An antibody Fv against a nuclear transport factor 2 family protein

The starting design is an antibody Fv that lies across the strands, a helix and a proline-containing loop of its target, a nuclear transport factor 2 family protein from Gammaproteobacteria. All structures and binding outcomes here come from computation, not measurement.

Target: MDESHCRHLIEHYLQAYNRFDIDAMLAVLAHNVRFENHSGGQLTMVTEGIDAFGELARQSAPLFREREQRLLELIFKDGVVLASIGWRGVFAQDIPDGPGAGTELALQGHSEFAFEDGRIVRIVDRS

Starting design: VH: QVQLVQSGAEVKKPGASVKVSCKAFGYTFIFSNIHWVRQAPGQGLEWVGWIIPEAGKTNYAQKFQGRVTMTRDTSISTAYMELSRLRSDDTAVYYCARDLPFFLFLNIWGQGTMVTVSS VL: DIQMTQSPSSVSASVGDRVTIACRASESVDDDLNWYQQRPGKAPQLLIYAASHLASGVPSRFSGSGSGTDFTLTINSLQPEDFATYYCQQDFDFPLTFGGGTKLEIK

Predicted complex (target, then binder):
Amino acid sequence: MDESHCRHLIEHYLQAYNRFDIDAMLAVLAHNVRFENHSGGQLTMVTEGIDAFGELARQSAPLFREREQRLLELIFKDGVVLASIGWRGVFAQDIPDGPGAGTELALQGHSEFAFEDGRIVRIVDRS
Amino acid sequence: QVQLVQSGAEVKKPGASVKVSCKAFGYTFIFSNIHWVRQAPGQGLEWVGWIIPEAGKTNYAQKFQGRVTMTRDTSISTAYMELSRLRSDDTAVYYCARDLPFFLFLNIWGQGTMVTVSS
Amino acid sequence: DIQMTQSPSSVSASVGDRVTIACRASESVDDDLNWYQQRPGKAPQLLIYAASHLASGVPSRFSGSGSGTDFTLTINSLQPEDFATYYCQQDFDFPLTFGGGTKLEIK
């Protein structure tokens, strides 16, 4: 799959994320998609398959009233794409013993994307 | 209401094992991680390790490697910590705590389980 | 492992005082520094996350500051319910590590 197509799929995915459109996010994913989140060099979250990913996405989205994954750079190497991401989120409600409603957090990170049969088959978020 | 409820106090002899349970309420168990933190009487907090409930993957502080086993049963939203070959300096309150999805600060704590190891 | 050092280990203060507690990391933890309050006989409770953000329901007399290796918890206008032990904790790298604690005693 050429770089233009990979970029298109990633941009579609991120734009859907930013508008809270879970179905649009899933539309570019393979049925066997694997998602991983890493923090501090450690795996902290994993899902296998599009149904588990969709469940995670639907559970996570209501935490925020605003969210954005801003694409900063794409690097195409060895059959994968590494995206540099500026993330921000504004919490929707007070989290018990946690972030208060309206709190904004921001962080920088990377997302690795792999592709199979014209779909995203692996997403690895590192921050 | 989000909460973690732990099993009751335990009295054990040196050389025995203890298994503490931690049941989660009010959230989707597999989308937050469960940490275990202990506190010996009059002492500070010590991170024991954690488990990723979806994968069952664990990380333990080096001090406990080889003596601690963390497991879970996702069908009943419950995490477990088992500590073997107990000795008197394992006497402590053992807490479970969960993080927030995609964040590692520990926002919800169980009430603690006192484990007393005495001859 | 990242070592967390708190100072002082204890402090006695009067209601209305300003109290400052320091926490130092052995290497940079960016802003990945949390503070917990533990009242006698109770589980710890998250007070501050990401160095400076108050958890919901925490009074505005509490504040956190710092980044990298040096962090401070400040309590302005100390109240009787603030009698507790305070712990810093880094979540930048594994294993997660806590400071040794600071016991705040009300005179």
């Amino acid at each position: 799959m050429d770089e233009s197509h990979c970029r298109h799929l990633i941009e579609h995915y991120l734009q859907a994320y930013n508008r809270f459109d879970i179905d649009a996010m899933l539309a570019v994913l393979a049925h066997n998609v694997r998602f991983e989140n890493h923090s501090g060099g450690q795996l902290t979250m994993v899902t296998e398959g599009i149904d588990a990913f969709g469940e995670l996405a639907r559970q996570s989205a209501p935490l925020f009233r605003e969210r954005e994954q801003r694409l900063l750079e794409l690097i195409f190497k060895d059959g994968v794409v590494l995206a540099s991401i500026g993330w921000r989120g504004v919490f929707a409600q007070d989290i018990p013993d946690g972030p208060g409603a309206g709190t904004e957090l921001a962080l920088q990170g990377h997302s690795e994307f792999a592709f199979e049969d014209g779909r995203i088959v692996r997403i690895v978020d590192r921050s | 209401q989000v909460q973690l409820v732990q099993s009751g106090a335990e009295v054990k002899k040196p050389g025995a094992s203890v298994k503490v349970s931690c049941k989660a309420f009010g959230y989707t168990f597999i989308f937050s991680n469960i940490h275990w933190v202990r506190q010996a009487p009059g002492q500070g907090l010590e991170w024991v390790g954690w488990i990723i409930p979806e994968a069952g993957k664990t990380n333990y502080a080096q001090k406990f490697q080889g003596r601690v086993t963390m497991t879970r049963d996702t069908s009943i939203s419950t995490a477990y910590m088992e500590l073997s070959r107990l000795r008197s300096d394992d006497t402590a309150v053992y807490y479970c705590a969960r993080d927030l999805p995609f964040f590692l600060f520990l926002n919800i704590w169980g009430q603690g389980t006192m484990v007393t190891v005495s001859s | 492992d990242i070592q967390m050092t708190q100072s002082p280990s204890s402090v006695s203060a009067s209601v209305g005082d300003r109290v400052t507690i320091a926490c130092r990391a052995s290497e940079s933890v960016d802003d990945d520094l949390n503070w917990y309050q533990q009242r006698p006989g109770k589980a710890p409770q998250l007070l501050i996350y990401a160095a400076s953000h108050l958890a919901s329901g925490v009074p505005s007399r509490f504040s956190g500051s710092g980044s990298g290796t040096d962090f401070t918890l400040t309590i302005n206008s100390l109240q009787p319910e603030d009698f507790a032990t305070y712990y810093c904790q880094q979540d930048f790298d594994f294993p997660l590590t806590f400071g040794g604690g600071t016991k705040l005693e009300i005179k």

Numbering runs sequentially along each chain. CDR-H3 sits in the middle, with heavy-chain F102 against target F35, N37, M45 and L56, and heavy-chain F103 against target F91 and L105. CDR-H1 meets the target helix around Q59, CDR-H2 follows the target strand from Q42 to V46, and the light chain covers much of the target loop from D94 to P99. This design is the first incumbent, the best so far, on which the next variant is built.

1. The first variant is heavy-chain I30→L/L100→R. I30 only grazes target M45, while L100 rests on target I95 and P99. As far as predicted binding goes, the pair is strongly detrimental. No reliable bound arrangement emerges. A charge on that nonpolar patch is the likely problem, though the two mutations are not separated.

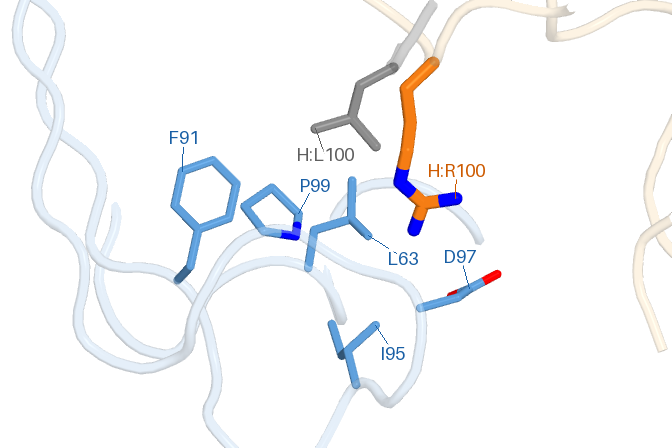
Heavy-chain L100→R, old side chain in gray and new in orange, with target L63, F91, I95, D97 and P99 in blue. Only one of the repeated predictions is pictured each time, with dashes for its possible hydrogen bonds; only those that persist from model to model count as bonds in the text.

2. In heavy-chain K57→I/P101→L, the original lysine brushes target L43 and the proline has no persistent partner. Under this variant, interaction with the target is predicted to be favoured, and it becomes the incumbent. I57 now lies against target L43, and L101 reaches S60 and L63 on the target helix. Both add nonpolar contact where there was little, which plausibly explains the gain.

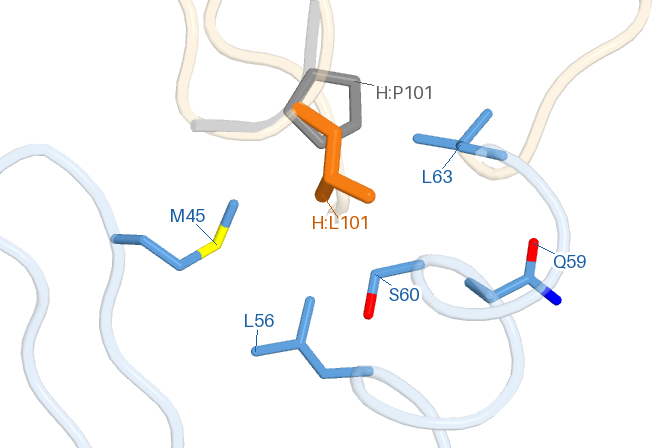
Heavy-chain P101→L with target M45, L56, Q59, S60 and L63.

3. Next is light-chain H53→Y/D93→T. H53, in CDR-L2, lies on target T103 and L105, and D93, in CDR-L3, skims target G40. The variant is predicted to perform about on par with the incumbent, which stays. Y53 keeps both contacts and hydrogen-bonds to the backbone of target E104, while T93 remains marginal. Heavy-chain L100 and I108 pick up target F91 and P96 respectively, but heavy-chain F103 leaves target F64, so gains and losses may cancel.

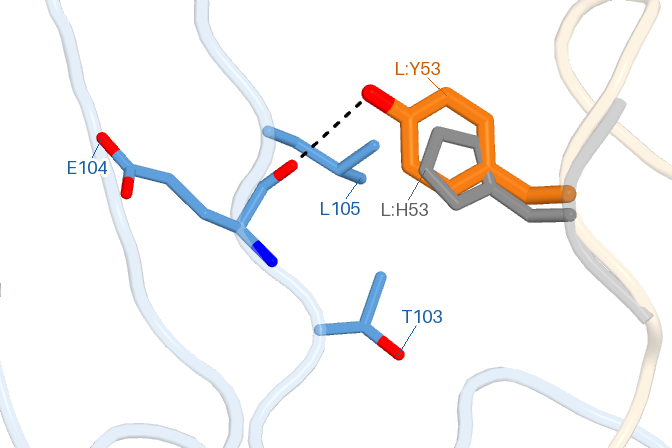
Light-chain H53→Y with target T103, E104 and L105.

4. Light-chain Y49→R/S56→G changes a framework tyrosine covering target P99 and L105, and a serine that touches target D94 and shares a backbone hydrogen bond with target G98. Next to the incumbent, the variant is predicted to bind far worse. It cannot be placed with confidence. Arginine probably suits the nonpolar surface poorly, and glycine may loosen the bonded backbone.

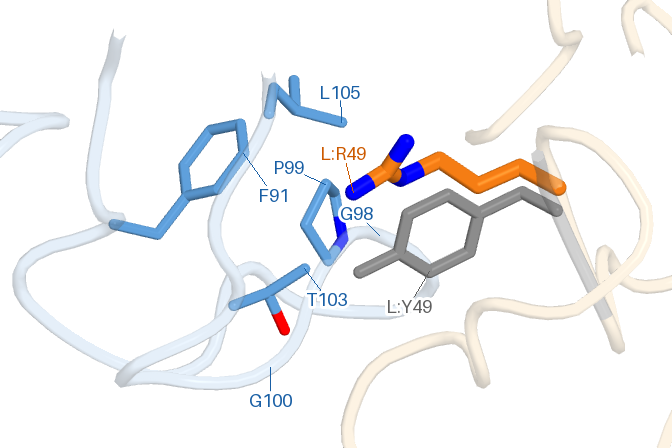
Light-chain Y49→R with target F91, G98, P99, G100, T103 and L105.

5. Heavy-chain F102→I is paired with light-chain H53→Y. F102 sits among target F35, N37, M45 and L56, and H53 on target T103 and L105. With these mutations, computed binding worsens sharply. I102 retains only target N37, and Y53 only target T103. Since the tyrosine is tolerated in variant 3, suspicion falls on isoleucine, which seems too short to fill the ring's space.

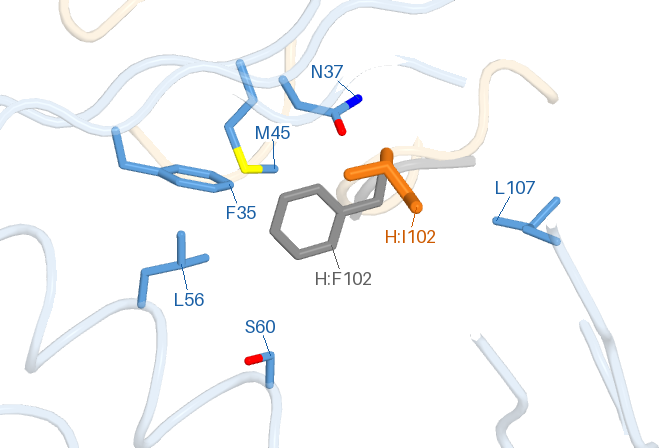
Heavy-chain F102→I with target F35, N37, M45, L56, S60 and L107.

6. Heavy-chain N59→S/L100→Y replaces an asparagine hydrogen-bonded to target Q42 and the leucine on target I95 and P99. Set against the incumbent, the variant is expected to bind much more weakly. S59 scarcely reaches target Q42, and Y100 keeps target I95 but trades P99 for L63. The larger ring may fit badly beside the loop, though the shortened side chain at 59 could contribute.

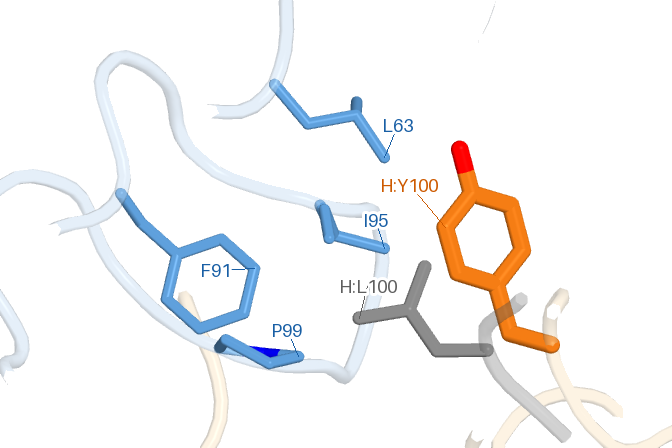
Heavy-chain L100→Y with target L63, F91, I95 and P99.

7. Light-chain H53→Q/F94→L changes the histidine on target T103 and L105 and a CDR-L3 phenylalanine on target Q42 and T44. For modelled binding, the combination is highly detrimental. Q53 only grazes target T103, L94 holds target Q42 alone, and light-chain Y49 loses target L105. Flat rings probably cover these strand surfaces better than the replacements do.

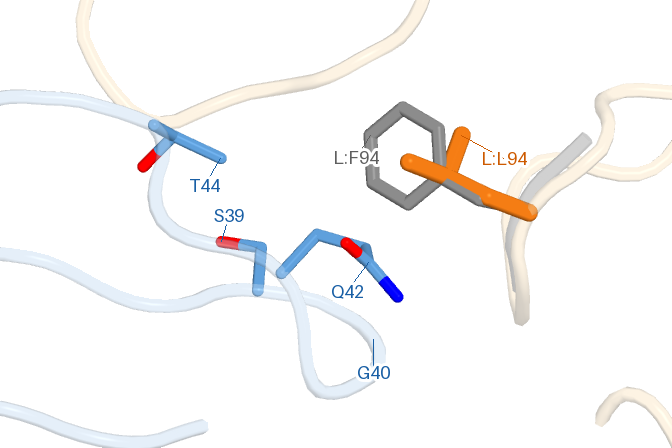
Light-chain F94→L with target S39, G40, Q42 and T44.

8. Heavy-chain F31→M/F103→N comes with light-chain A55→G. F31 lies along target E55, L56 and Q59, F103 meets target F64, F91 and L105, and A55 touches target G98. Interaction is predicted to be heavily disfavoured, and no convincing complex forms. Putting a polar amide in the hydrophobic site of F103 looks costly, but any of the three mutations could be responsible.

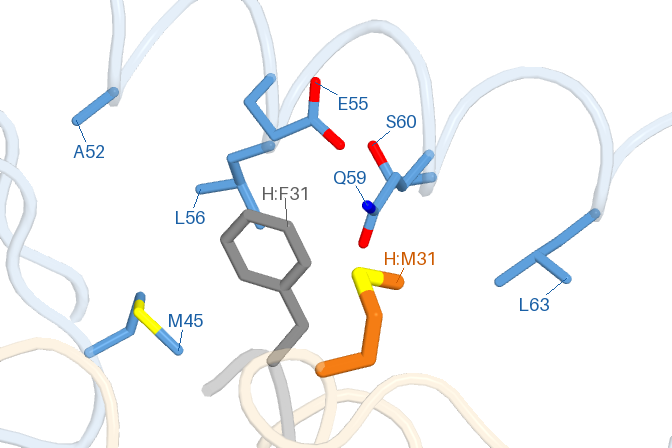
Heavy-chain F31→M with target M45, A52, E55, L56, Q59, S60 and L63.

9. Heavy-chain N59→T and light-chain F94→Y converge on target Q42, which N59 hydrogen-bonds and F94 contacts along with target T44. In the prediction, this variant performs worse than the incumbent. T59 loses the hydrogen bond and hardly meets target Q42, while Y94 keeps that residue but loses target T44. A looser hold on this strand may account for the decline.

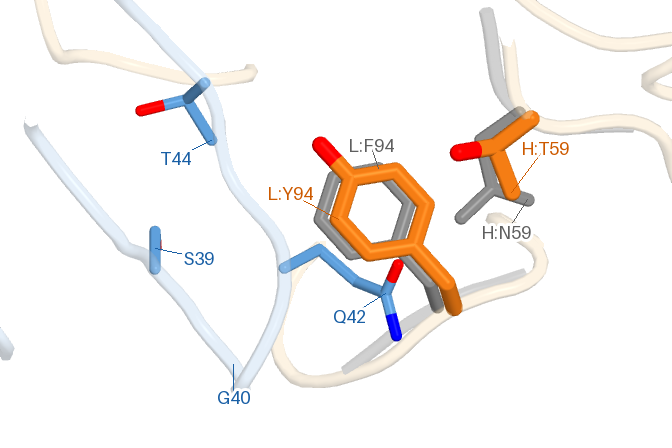
Light-chain F94→Y and heavy-chain N59→T with target S39, G40, Q42 and T44.

10. Heavy-chain I52→D/N107→E is combined with light-chain S56→Q. I52 rests on target L43 and T44, N107 hydrogen-bonds to the backbone of target P96, and S56 meets target D94 and G98. Beside the incumbent, the variant is computed to bind far worse. Its placement is too uncertain to assign contacts. Plausibly, aspartate is costly to bury against target L43, and glutamate is repelled by the acidic target loop.

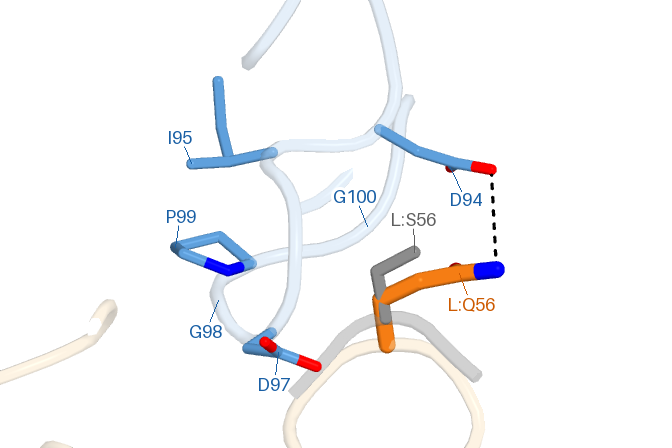
Light-chain S56→Q with target D94, I95, D97, G98, P99 and G100.

11. Heavy-chain F31→N/N33→I alters CDR-H1, where F31 leans on the target helix and N33 hydrogen-bonds to the backbone of target T44. The predicted consequence is that binding worsens greatly. There is no dependable structure to inspect, but isoleucine cannot make that side-chain bond and asparagine offers target L56 little nonpolar surface, so both may hurt.

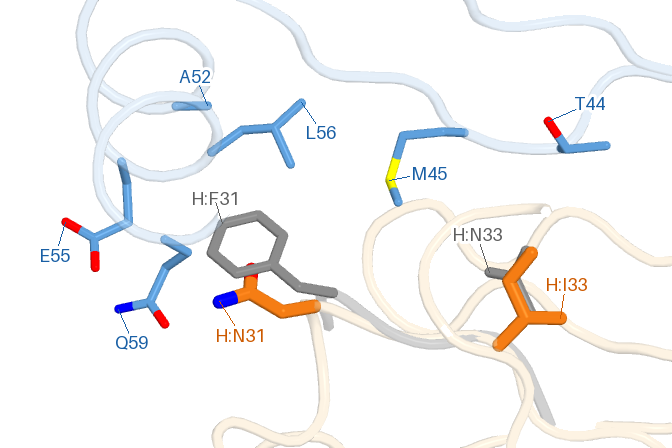
Heavy-chain F31→N/N33→I, laid onto the earlier design's pose, with target T44, M45, A52, E55, L56 and Q59.

12. Heavy-chain F31→N/N33→H/F102→I revisits those helix and strand contacts, together with the ring among target F35, N37, M45 and L56. Versus the incumbent, predicted binding is much weaker. N31 hydrogen-bonds to target Q59 and H33 preserves the bond to target T44, but I102 merely brushes target M45 and F64. Polar contacts apparently cannot replace the lost aromatic packing, consistent with variant 5.

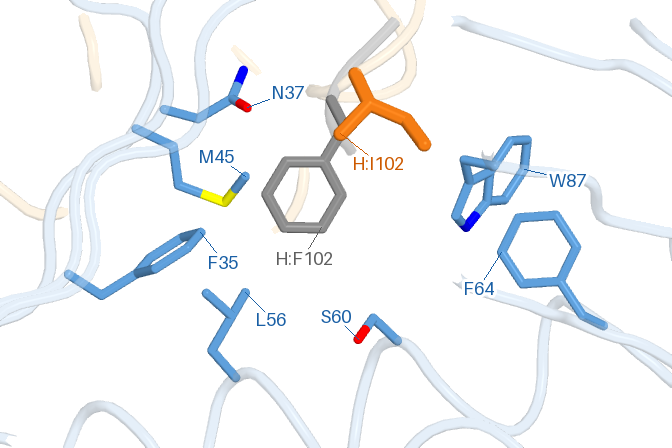
Heavy-chain F102→I with target F35, N37, M45, L56, S60, F64 and W87.

13. Heavy-chain F103→L accompanies light-chain Y49→H/D93→S. F103 contacts target F64, F91 and L105, Y49 covers target P99 and L105, and D93 skims target G40. As far as predicted binding goes, the set is detrimental. L103 retains only target L105, which light-chain H53 loses, while H49 keeps its partners and S93 stays peripheral. Poorer filling by leucine is a reasonable, though unisolated, explanation.

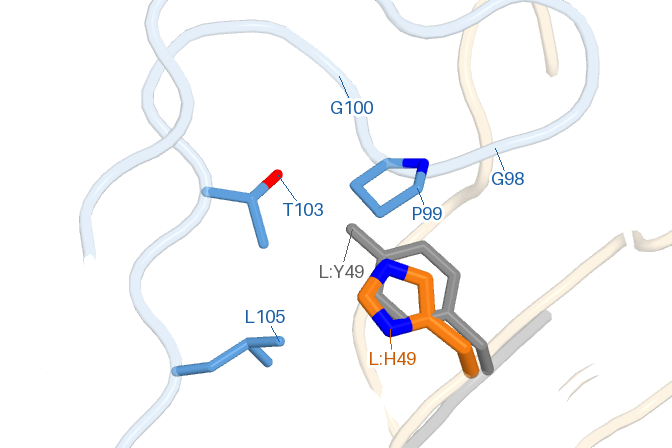
Light-chain Y49→H with target G98, P99, G100, T103 and L105.

14. Heavy-chain E54→Y is paired with light-chain D93→S. E54, in CDR-H2, makes only glancing contact with target V46, T47 and A52, as D93 does with target G40. Interaction is predicted to be favoured, and both mutations pass into the new incumbent. Y54 settles onto all three neighbours, whereas S93 still hardly engages. The ring's added packing is the likelier cause, although removing the light-chain charge may also help.

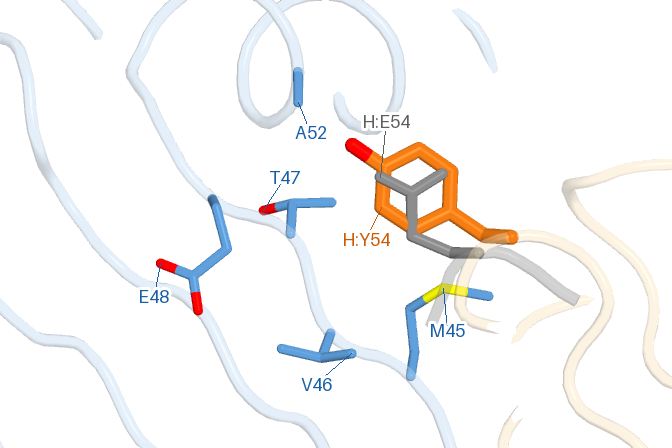
Heavy-chain E54→Y with target M45, V46, T47, E48 and A52.

15. In heavy-chain W50→N/I108→Y, the original tryptophan lies on target T44 and the isoleucine on target P96 and D97. The modelled variant performs roughly on par with the incumbent and is not carried forward. N50 has no lasting contact, and Y108 touches only target P96. Heavy-chain N59 and N107 lose their hydrogen bonds, but heavy-chain I57 and L101 regain target L43 and L63 respectively, which may compensate.

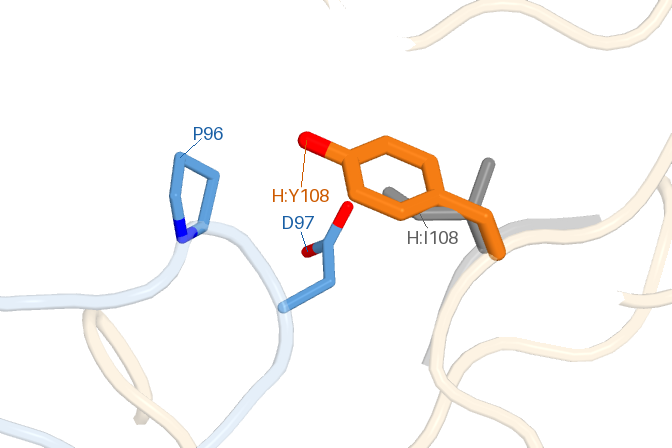
Heavy-chain I108→Y with target P96 and D97.

16. Heavy-chain F31→Y/F105→W joins light-chain H53→Y. F31 now contacts target M45, E55, L56 and Q59, F105 target P99, and H53 target T103 and L105. Next to the incumbent, the variant is predicted to bind better, and replaces it. Y31 keeps target L56 and Q59, W105 spans target P99 and L105, and Y53 adds its bond to the backbone of target E104. The broader indole may help, since Y53 brings no net gain in variant 3, but credit cannot be divided among the three.

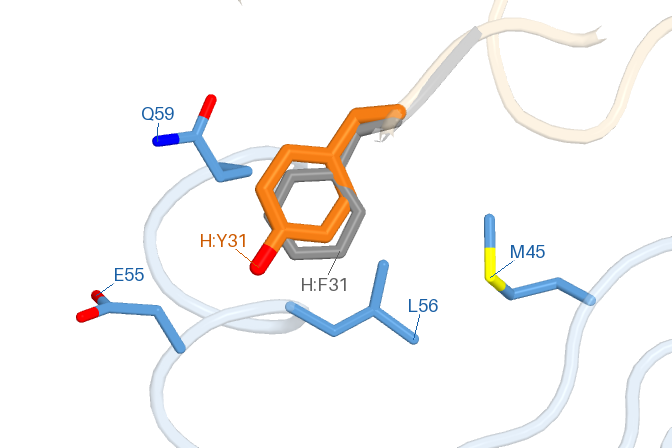
Heavy-chain F31→Y with target M45, E55, L56 and Q59.

Variant 16 is the best design overall, with a confidently modelled interface and far better predicted binding than the start. It carries heavy-chain F31→Y/E54→Y/K57→I/P101→L/F105→W and light-chain H53→Y/D93→S.

Final design: VH: QVQLVQSGAEVKKPGASVKVSCKAFGYTFIYSNIHWVRQAPGQGLEWVGWIIPYAGITNYAQKFQGRVTMTRDTSISTAYMELSRLRSDDTAVYYCARDLLFFLWLNIWGQGTMVTVSS VL: DIQMTQSPSSVSASVGDRVTIACRASESVDDDLNWYQQRPGKAPQLLIYAASYLASGVPSRFSGSGSGTDFTLTINSLQPEDFATYYCQQDFSFPLTFGGGTKLEIK

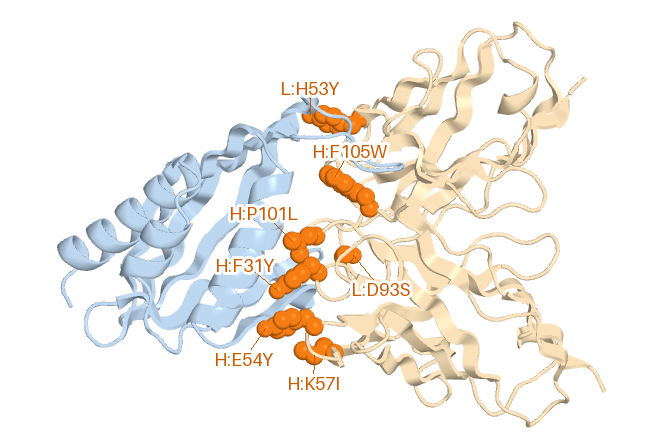
The whole final complex, target in pale blue and binder in pale orange, with side chains that differ from the start as orange spheres.

The predictions favour a hydrophobic CDR-H3 surrounded by aromatic rings, with the caveat that every mutation is tested alongside others. At the centre, they prefer phenylalanine at heavy-chain 102, between the target's strands and helix, and at 103, against target F64 and L105. Leucine suits heavy-chain 100 and 101, and a large ring at 105 covers target P99. Further out, aromatics are favoured at heavy-chain 31 and 54 and light-chain 49, 53 and 94, with a nonpolar residue at heavy-chain 57. The better designs also keep small polar residues at heavy-chain 33, 59 and 107 and light-chain 56, mostly bonded to target backbone, although variant 15 suggests that some of these bonds can be traded for packing.

Predicted gains accompany added packing at lightly engaged positions and modest enlargement of existing rings. The combinations to avoid are those that strip the ring from heavy-chain 31, 102 or 103 or light-chain 94, put tyrosine at heavy-chain 100, or bring charge against the nonpolar surfaces around target L43, I95 and P99.